# Substitutions in a minibinder against the small oxygenase component of salicylate 5-hydroxylase

Target, the small oxygenase component of bacterial salicylate 5-hydroxylase: MNAFANELNRPYPLYRPCRLDRATALRLRLEIETFNADYCAVLDDGLIEQWPDFFTRDALYRVTSRENADLNMPVGLIYAQGRNMMHDRAVAISRTQMFAPRYNLHLISNTRVIDESSDGIITAQANFMLLQTLVEGPTTTHMAGTYHDRFQRVDGVLLLLERQVIYDSTLIANDLVFPL

Starting minibinder, 66 residues: MRINVVKIATDEEREITEEEFKEMVKSAKEVELVGRLKDPKDGVPIIALIIFMKDGTSYIAFIWLN

Computed backbone of the complex, before any changes:
């Protein structure tokens, strides 16, 4: 078992059927879809400094390409361990966004709830697409891929303990930009 | 090559040498690109990096590419 067993570098595709009863799975899917809709709305409105609030204090956020995930390679990795790193990244992005306004639209779909552990950690997956429109340009697909998520309730609020973004595009590094 | 760093917690900015920058990067936990800009005075390309130090301090480095 190599470093891919650390959840970031799993071979793709990796199908796991839902292990929960139907009523529980439906409830959690609706909660996660609501969470993701708010997440997308905050990011798409450019409220990047609110992005860390979707995560637990010690959460993991990581972005890697599908090829790197399949080969367990660290290249192309975006990494934030803990809300403080996410906050500092959000501040840095906000202070460097000075030019060429662009409109981002996150679409998250095909939410699947996989499991809930005895300590309440919810494992889920979803597909994402980021559309981007530059001023005086067409809307394009900027990134597409999958989220591999773990959620935790903290004081009744569903938060991300972990979001690992595995993107399929090979030409996206030129605008290391807003969180996905 | 001109290099300015901003300490995120304090907004304090200072210019550093290439040697200081290399040492900063060598001792960093993580360095990531966060922006590409142009200096409005002369159009010189600028890259912006976030630098996460092992002690938890974070910086933005602005690097003029001229």
């Amino acid at each position: 078992m190599n470093a891919f067993a650390n959840e970031l570098n799993r071979p793709y595709p990796l199908y796991r059927p839902c292990r929960l009863d139907r009523a529980t799975a439906l409830r959690l899917r609706l909660e996660i879809e609501t969470f993701n809709a708010d997440y997308c709305a905050v990011l798409d409105d450019g409220l990047i400094e609110q992005w860390p609030d979707f995560f637990t204090r010690d959460a993991l956020y990581r972005v890697t390409s599908r090829e790197n995930a399949d080969l367990n390679m660290p290249v192309g990795l975006i990494y934030a361990q803990g809300r403080n790193m996410m906050h500092d990244r959000a501040v840095a992005i906000s202070r460097t966004q000075m030019f060429a306004p662009r409109y981002n639209l996150h679409l998250i779909s095909n939410t699947r709830v996989i499991d809930e552990s005895s300590d309440g950690i919810i494992t889920a997956q979803a597909n994402f697409m980021l559309l981007q429109t530059l001023v005086e340009g067409p809307t394009t697909t900027h990134m597409a891929g999958t989220y591999h998520d773990r959620f935790q309730r903290v004081d009744g609020v569903l938060l991300l303990l972990e979001r690992q973004v595995i993107y399929d595009s090979t030409l996206i590094a030129n605008d290391l930009v807003f969180p996905l | 090559m001109r290099i300015n760093v901003v300490k995120i917690a304090t907004d304090e900015e200072r210019e550093i040498t290439e040697e200081e920058f290399k040492e900063m990067v060598k001792s960093a936990k993580e360095v990531e690109l966060v922006g590409r800009l142009k200096d409005p005075k002369d159009g010189v390309p600028i890259i912006a990096l976030i630098i996460f130090m092992k002690d938890g301090t974070s910086y933005i480095a602005f690097i003029w590419l001229n």

The site centered on a target helix bearing Met85, Asp88, Arg89, Val91, Ala92, Ile93 and Arg95, flanked by a strand (Ile78, Tyr79) and a loop (Thr96, Phe99). The binder laid its sheet against this surface, mainly through hydrophobic side chains, with salt bridges from its Asp11 and Glu32 to the two arginines.

None of these binders was made or assayed, so every structure and binding effect is a prediction. Each mutant was built on and compared with the reference, the best design up to that point. All substitutions were in the binder.

## p.Ile8Tyr

This mutant came out behind in the prediction. Ile8, in a binder loop, had rested against target Asp88 and Val91. With tyrosine the complex could not be modelled reliably, perhaps because the ring was too large for that spot.

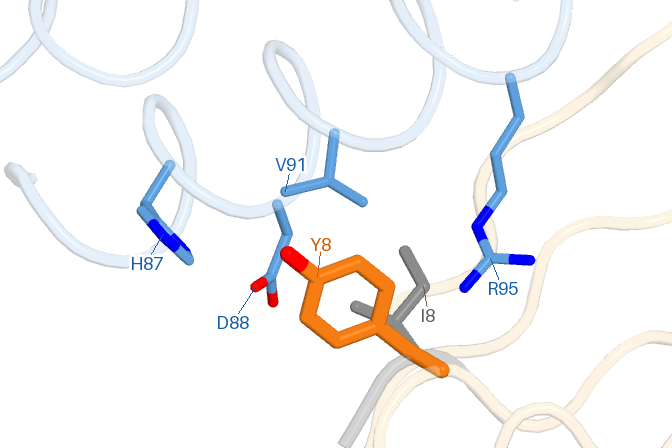
Binder p.Ile8Tyr beside target His87, Asp88, Val91 and Arg95, with the old side chain gray, the new one orange and target residues blue. Dashes in these pictures mark polar contacts in a single prediction; the text goes by what most predictions agree on, which may be fewer bonds.

## p.Lys29Arg + p.Gly35Ser + p.Arg36Pro + p.Phe52Gln

The result was a predicted loss, and the binder's placement became uncertain. Binder Phe52 had covered target Met85, while the other three positions made little or no contact. Glutamine is a poorer partner for methionine, and proline can disrupt a strand, but neither effect was isolated.

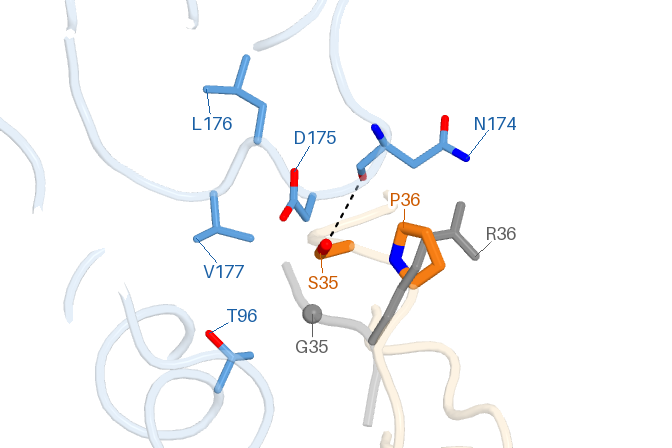
Binder p.Arg36Pro and p.Gly35Ser with target Thr96 and Asn174 through Val177.

## p.Lys29Val

Valine left the prediction essentially unchanged. Lys29, on the binder's third strand, had only grazed target Met85, and Val29 made no consistent contact. The position apparently contributed little, and lysine stayed.

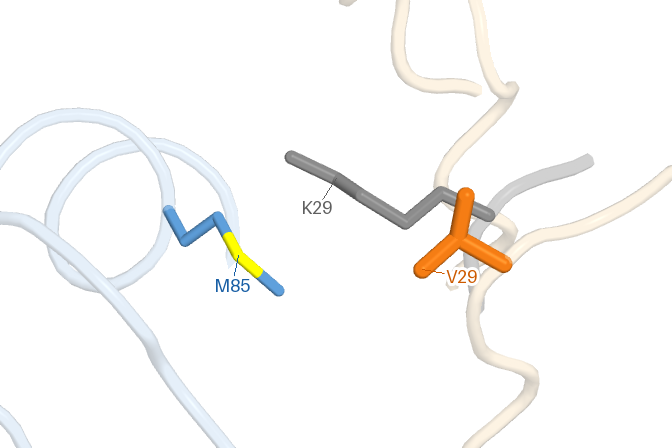
Binder p.Lys29Val near target Met85.

## p.Ile8Trp + p.Glu30Val + p.Lys38Arg + p.Phe52His

This mutant underperformed by a wide margin in silico, yielding no dependable complex. Binder Glu30 and Lys38 had been peripheral, whereas Ile8 met target Asp88 and Val91, and Phe52 met Met85. A bulky ring at position 8 and a more polar residue at 52 were therefore the likelier causes.

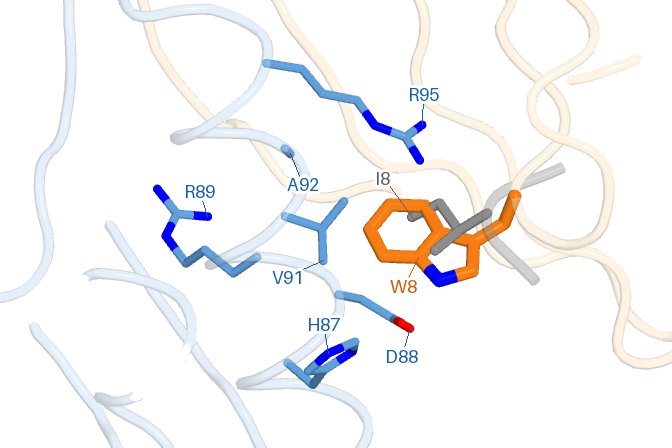
Binder p.Ile8Trp among target His87, Asp88, Arg89, Val91, Ala92 and Arg95.

## p.Leu33Tyr + p.Ile60Gly

The pair fell behind in the prediction, without a trustworthy binding geometry. Binder Leu33 had only brushed target Arg89, but Ile60, on the fifth strand, had lain against Ala92 and Arg95. Glycine removed that side chain and tends to destabilize sheets, although the tyrosine may also have mattered.

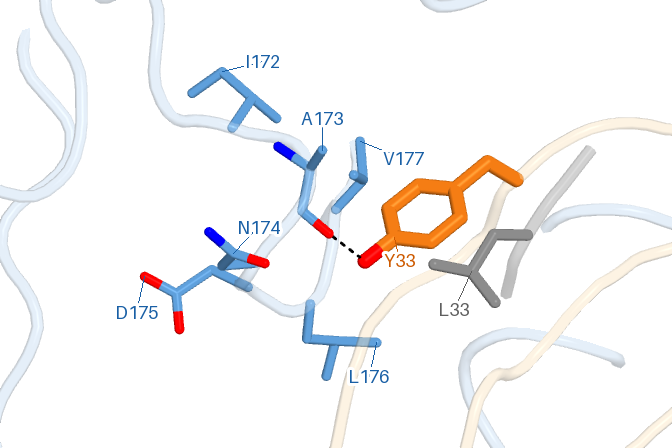
Binder p.Leu33Tyr alongside target Ile172 through Val177.

## p.Glu32Gln

Glutamine brought a predicted gain and became part of the reference. Glu32, on the binder's third strand, had packed against target Ile78, hydrogen-bonded to the Tyr79 backbone and formed a salt bridge with Arg89. Gln32 kept the backbone bond, packed against Tyr79 instead and held Arg89 through a hydrogen bond. Binder Ile46 and Phe62 also reached target Phe99.

An amide can both donate and accept hydrogen bonds and costs less to bury than a carboxylate, which may have outweighed the lost salt bridge.

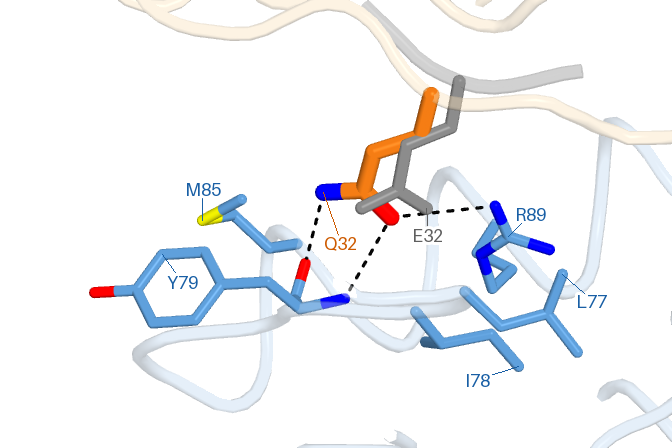
Binder p.Glu32Gln with target Leu77, Ile78, Tyr79, Met85 and Arg89.

## p.Ile46Leu + p.Phe62Tyr

This mutant outperformed the reference in silico, and both substitutions were carried forward. On the binder's fourth strand, Leu46 met target Phe99 as isoleucine had. Phe62 had lain against target Arg95, Thr96 and Phe99; Tyr62 kept the latter two and added a hydrogen bond to Thr96. Tyrosine plausibly suited this partly polar surface, but its share could not be separated from the leucine's.

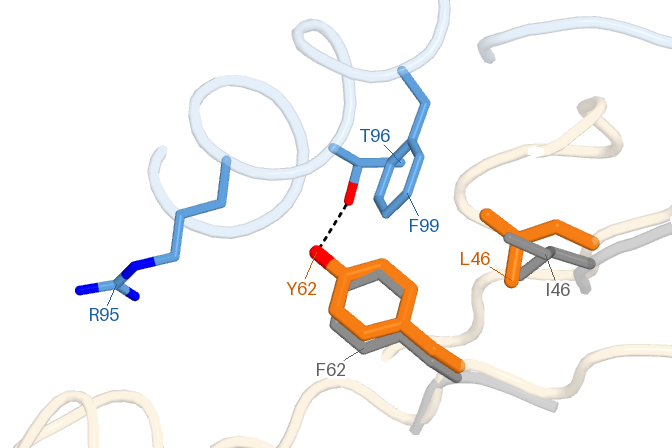
Binder p.Phe62Tyr and p.Ile46Leu facing target Arg95, Thr96 and Phe99.

## p.Asp11Val + p.Lys38Tyr + p.Leu46His + p.Tyr62His

A large predicted loss followed, with no reliable model of the complex. Binder Lys38 had been marginal, but Val11 could not replace the salt bridge from Asp11 to target Arg95. Histidines also displaced Leu46 and Tyr62, which had covered target Phe99, the tyrosine bonding to Thr96 as well. Making that patch more polar may have been costly.

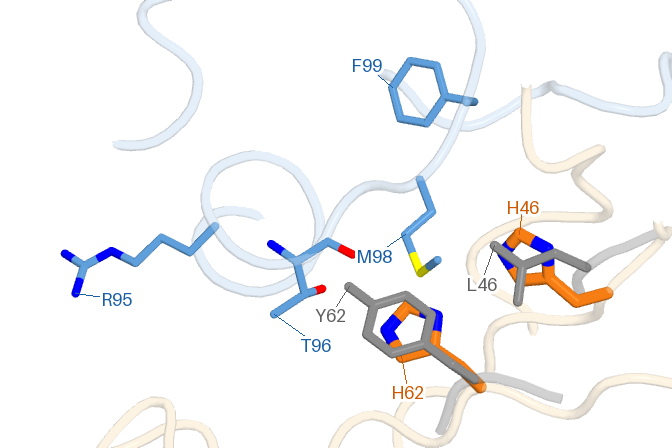
Binder p.Tyr62His and p.Leu46His with target Arg95, Thr96, Met98 and Phe99.

## p.Arg36Ala + p.Leu46Met + p.Phe52Ala + p.Tyr62Asn

The prediction put this mutant far behind and left its position on the target unresolved. In the reference, binder Arg36 touched target Asn174 and paired backbones with Asp175. Phe52 covered Met85, Leu46 met Phe99, and Tyr62 engaged Thr96 and Phe99. Three of these side chains shrank at once, probably removing packing from both ends of the site.

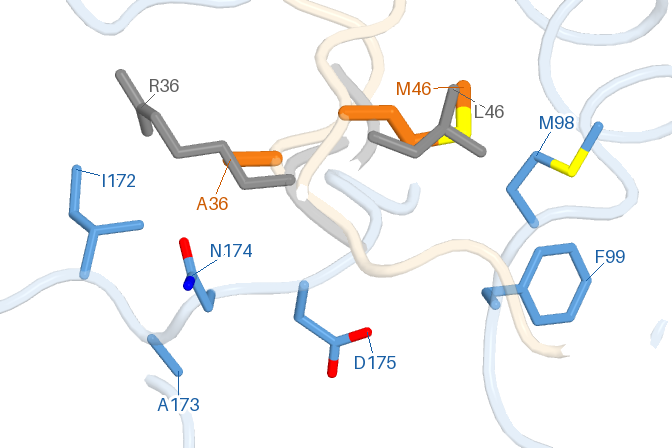
Binder p.Arg36Ala and p.Leu46Met near target Met98, Phe99 and Ile172 through Asp175.

## p.Val6Asp

Aspartate was neutral in silico and was not retained. Val6, on the binder's first strand, had scarcely reached target Arg95. Asp6 formed a salt bridge with it, and the backbone of binder Ile8 gained a hydrogen bond to the same arginine. Competition from water may explain why these additions brought no predicted benefit.

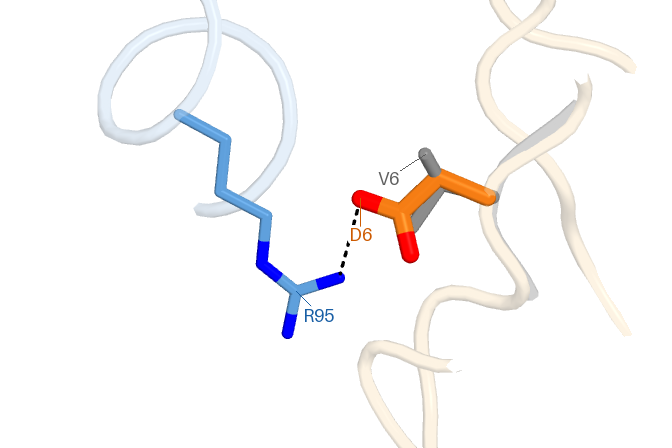
Binder p.Val6Asp beside target Arg95.

## p.Val34Ile + p.Pro40Lys + p.Leu46Phe + p.Ile60Asp

The combination underperformed in silico despite several new contacts. Binder Ile34 traded target Thr96 for Arg89, keeping Ala92, Ile93 and the backbone bond to Val177. Lys40 added hydrogen bonds to the target backbone at Gln97 and Met98, and Phe46 moved from Phe99 to Thr96 and Met98. Binder Tyr62 also left Phe99 for Met98.

Asp60 lost isoleucine's packing against target Arg95 and placed a charge against nonpolar Ala92. That was a plausible cause, though it was not tested alone.

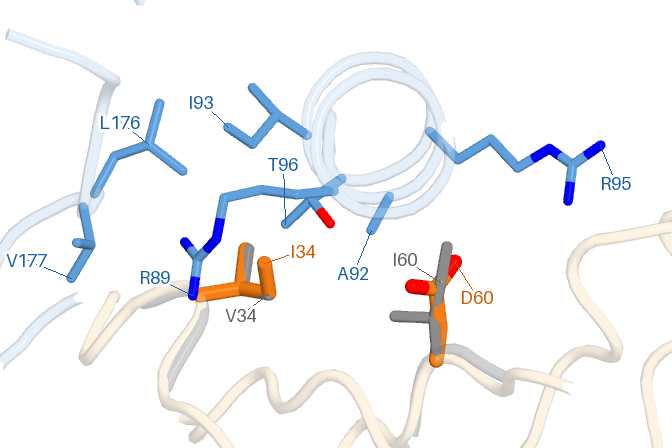
Binder p.Val34Ile and p.Ile60Asp with target Arg89, Ala92, Ile93, Arg95, Thr96, Leu176 and Val177.

## p.Ile8Val + p.Asp11Gly + p.Lys22Arg + p.Val34Leu

This mutant came out ahead in the prediction and became the reference, with all four substitutions. Binder Val8 kept the packing against target Asp88 and Val91, and the backbones of Val8 and Ala9 now hydrogen-bonded to Arg95. Gly11 gave up the salt bridge to that arginine, while helix position 22 remained off the interface.

Binder Leu34 exchanged target Ile93 and Thr96 for Arg89, retaining Ala92 and the backbone bond to Val177. Nearby, binder Leu37, Pro40 and Leu46 left Phe99, and the last two picked up Met98. Smaller residues at 8 and 11 may have let the loop approach Arg95, but no single substitution could be credited.

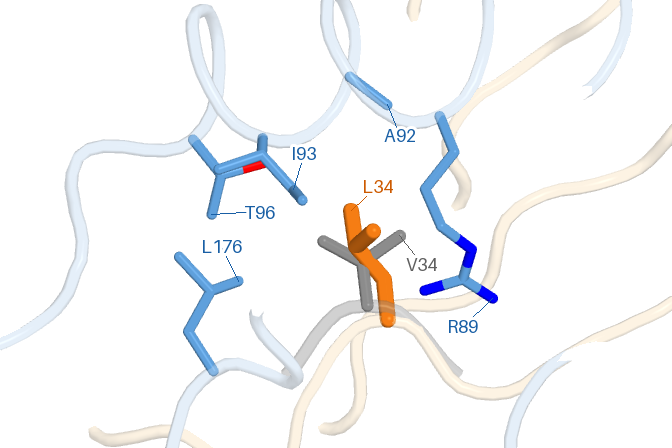
Binder p.Val34Leu among target Arg89, Ala92, Ile93, Thr96 and Leu176.

## p.Leu33Phe + p.Gly35Ala + p.Leu37Val + p.Leu46Phe

These substitutions produced a heavy predicted loss. Binder Phe33 preserved leucine's contacts with target Arg89 and Val177, Phe46 stayed on Met98, and Ala35 and Leu34 gained packing against Leu176. However, Val37 largely lost the hold that Leu37 had on target Met98, Asp175 and Leu176, and binder Ala9 no longer bonded to Arg95. Valine may have been too short, though the contacts did not fully explain so large a drop.

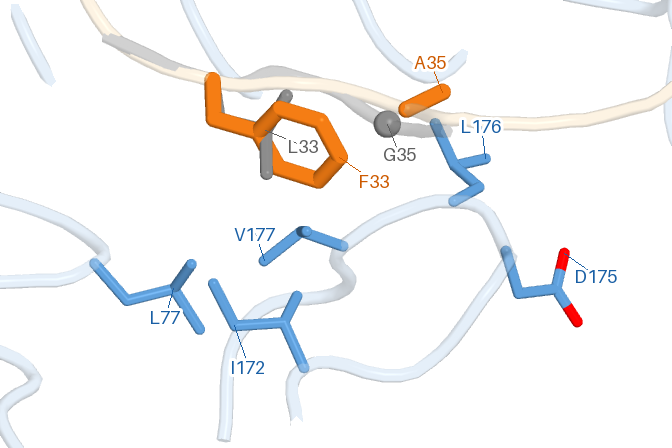
Binder p.Leu33Phe and p.Gly35Ala with target Leu77, Ile172, Asp175, Leu176 and Val177.

## p.Leu34Phe + p.Pro40Val

The pair landed well behind in the prediction. Binder Phe34 touched more of the target than leucine had, adding Ile93, Thr96 and Val177, but lost the backbone bond to Val177. Binder Leu33 also came away from Val177, and Leu37 from Asp175 and Leu176, suggesting that the ring pried the strand off the target. Val40 separately lacked proline's contact with Met98.

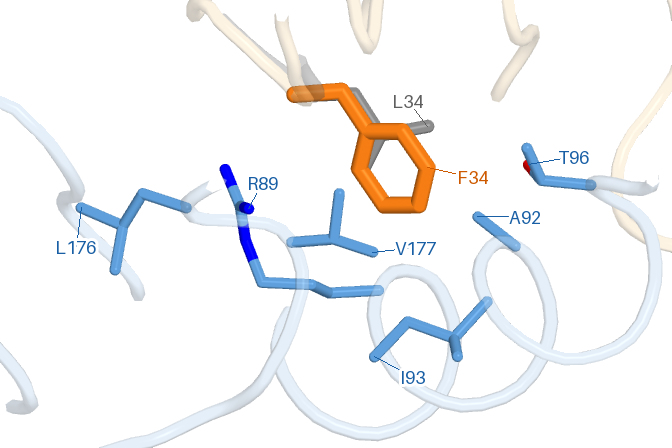
Binder p.Leu34Phe with target Arg89, Ala92, Ile93, Thr96, Leu176 and Val177.

## p.Lys7Asp + p.Ser27Asn

The prediction hardly moved, and neither substitution was kept. Binder position 7 only skimmed target Arg95 with either charge, and helix position 27 stayed clear of the target. Binder Ile50 lost its contact with Asp88 at no evident cost.

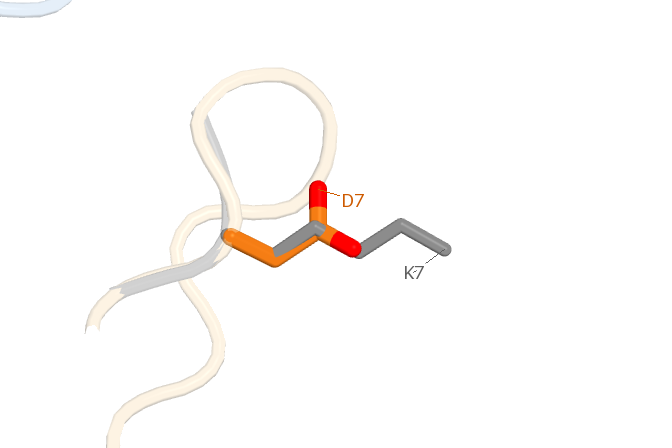
Binder p.Lys7Asp, with no target residue close enough to be drawn.

## p.Glu30Asp

This mutant drew level in silico, so Glu30 remained. Both acids, on the binder's third strand, made only glancing contact with target Tyr79, leaving little for a shorter side chain to disturb.

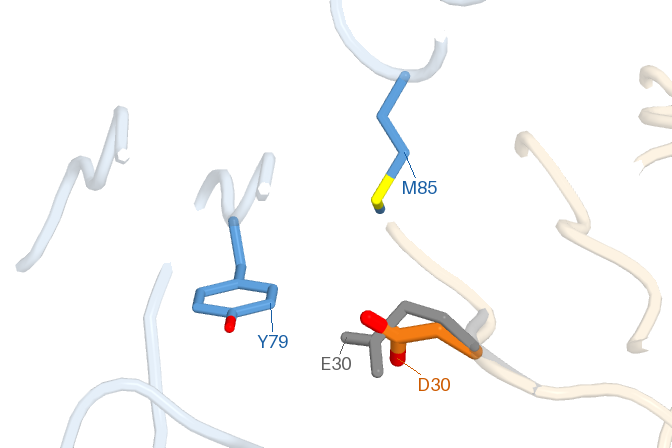
Binder p.Glu30Asp near target Tyr79 and Met85.

## p.Glu30Asn + p.Leu33Glu + p.Arg36Glu + p.Gly56Arg

The outcome was a predicted loss. Binder positions 30 and 56 stayed peripheral, but Glu33 lost leucine's packing against target Val177 and its backbone bond to Arg89. Glu36 bonded to target Asn174 in place of pairing backbones with Asp175, which binder Leu37 also left. Acids may have been ill suited beside hydrophobic Val177 and negatively charged Asp175.

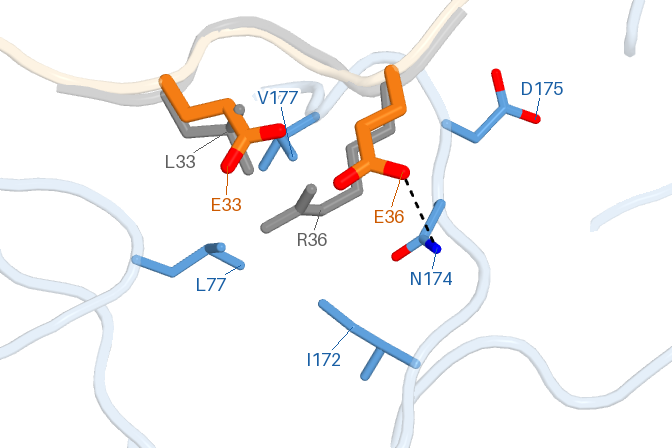
Binder p.Arg36Glu and p.Leu33Glu with target Leu77, Ile172, Asn174, Asp175 and Val177.

## p.Val8Ile + p.Glu30Asp + p.Gln32Glu + p.Leu34Val

This mutant, which restored three starting residues, strongly underperformed in silico. Binder Glu32 regained its salt bridge to target Arg89, and Val34 returned to Ile93 and Thr96. The backbone bonds from binder residues 8 and 9 to Arg95 disappeared, and packing shifted from Met98 back toward Phe99. Since p.Glu30Asp alone had been neutral, the reversions were probably responsible as a group.

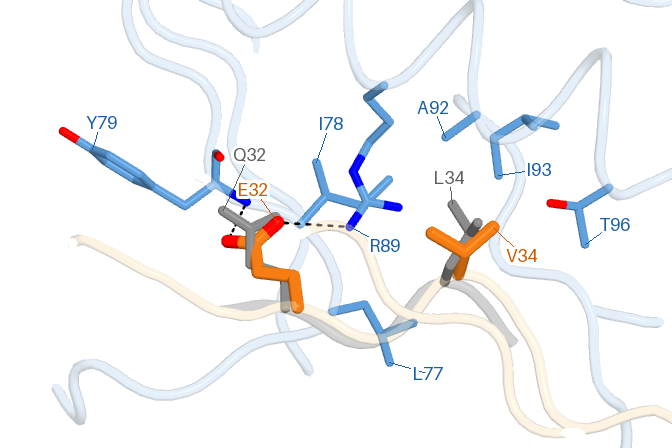
Binder p.Leu34Val and p.Gln32Glu with target Leu77, Ile78, Tyr79, Arg89, Ala92, Ile93 and Thr96.

## The final design

The best design carried p.Ile8Val + p.Asp11Gly + p.Lys22Arg + p.Glu32Gln + p.Val34Leu + p.Ile46Leu + p.Phe62Tyr. It came out far ahead of the start in the prediction, with a confidently modelled interface.

Final sequence: MRINVVKVATGEEREITEEEFREMVKSAKEVQLLGRLKDPKDGVPLIALIIFMKDGTSYIAYIWLN

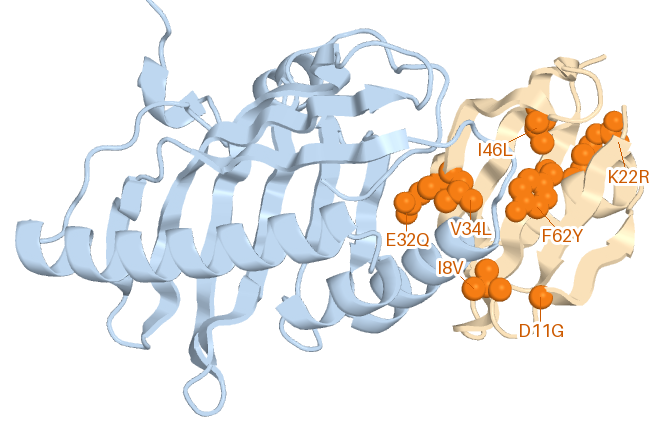
The whole final complex, with the target pale blue, the binder pale orange and side chains differing from the start as orange spheres.

## What the predictions favored

Along the target helix, the predictions favored hydrophobic binder side chains of matching size: a small branched residue at 8 against Asp88 and Val91, leucine at 34 against Arg89 and Ala92, and isoleucine at 60 against Ala92 and Arg95. Phe52 covered target Met85, while Ile50 packed against Asp88 and Arg89 and Ser58 bonded to Asp88. At the following loop, binder Leu37, Pro40, Leu46 and Tyr62 gathered on Met98, with Tyr62 also bonding to Thr96.

The favored polar contacts were hydrogen bonds more than salt bridges. Binder Gln32 linked target Tyr79 and Arg89, the backbone at 8 and 9 held Arg95, and the backbone at 34 and 36 paired with Val177 and Asp175. Only position 32 was improved in isolation, so most preferences remained inferences from combined changes.

The predictions argued against aromatic rings at binder positions 8 and 34, shortening Leu37, acids at 33 and 36, and small or polar replacements at 52, 60 and 62. Extra contacts were no guarantee of a predicted gain, especially when they came at the expense of backbone pairing with the target.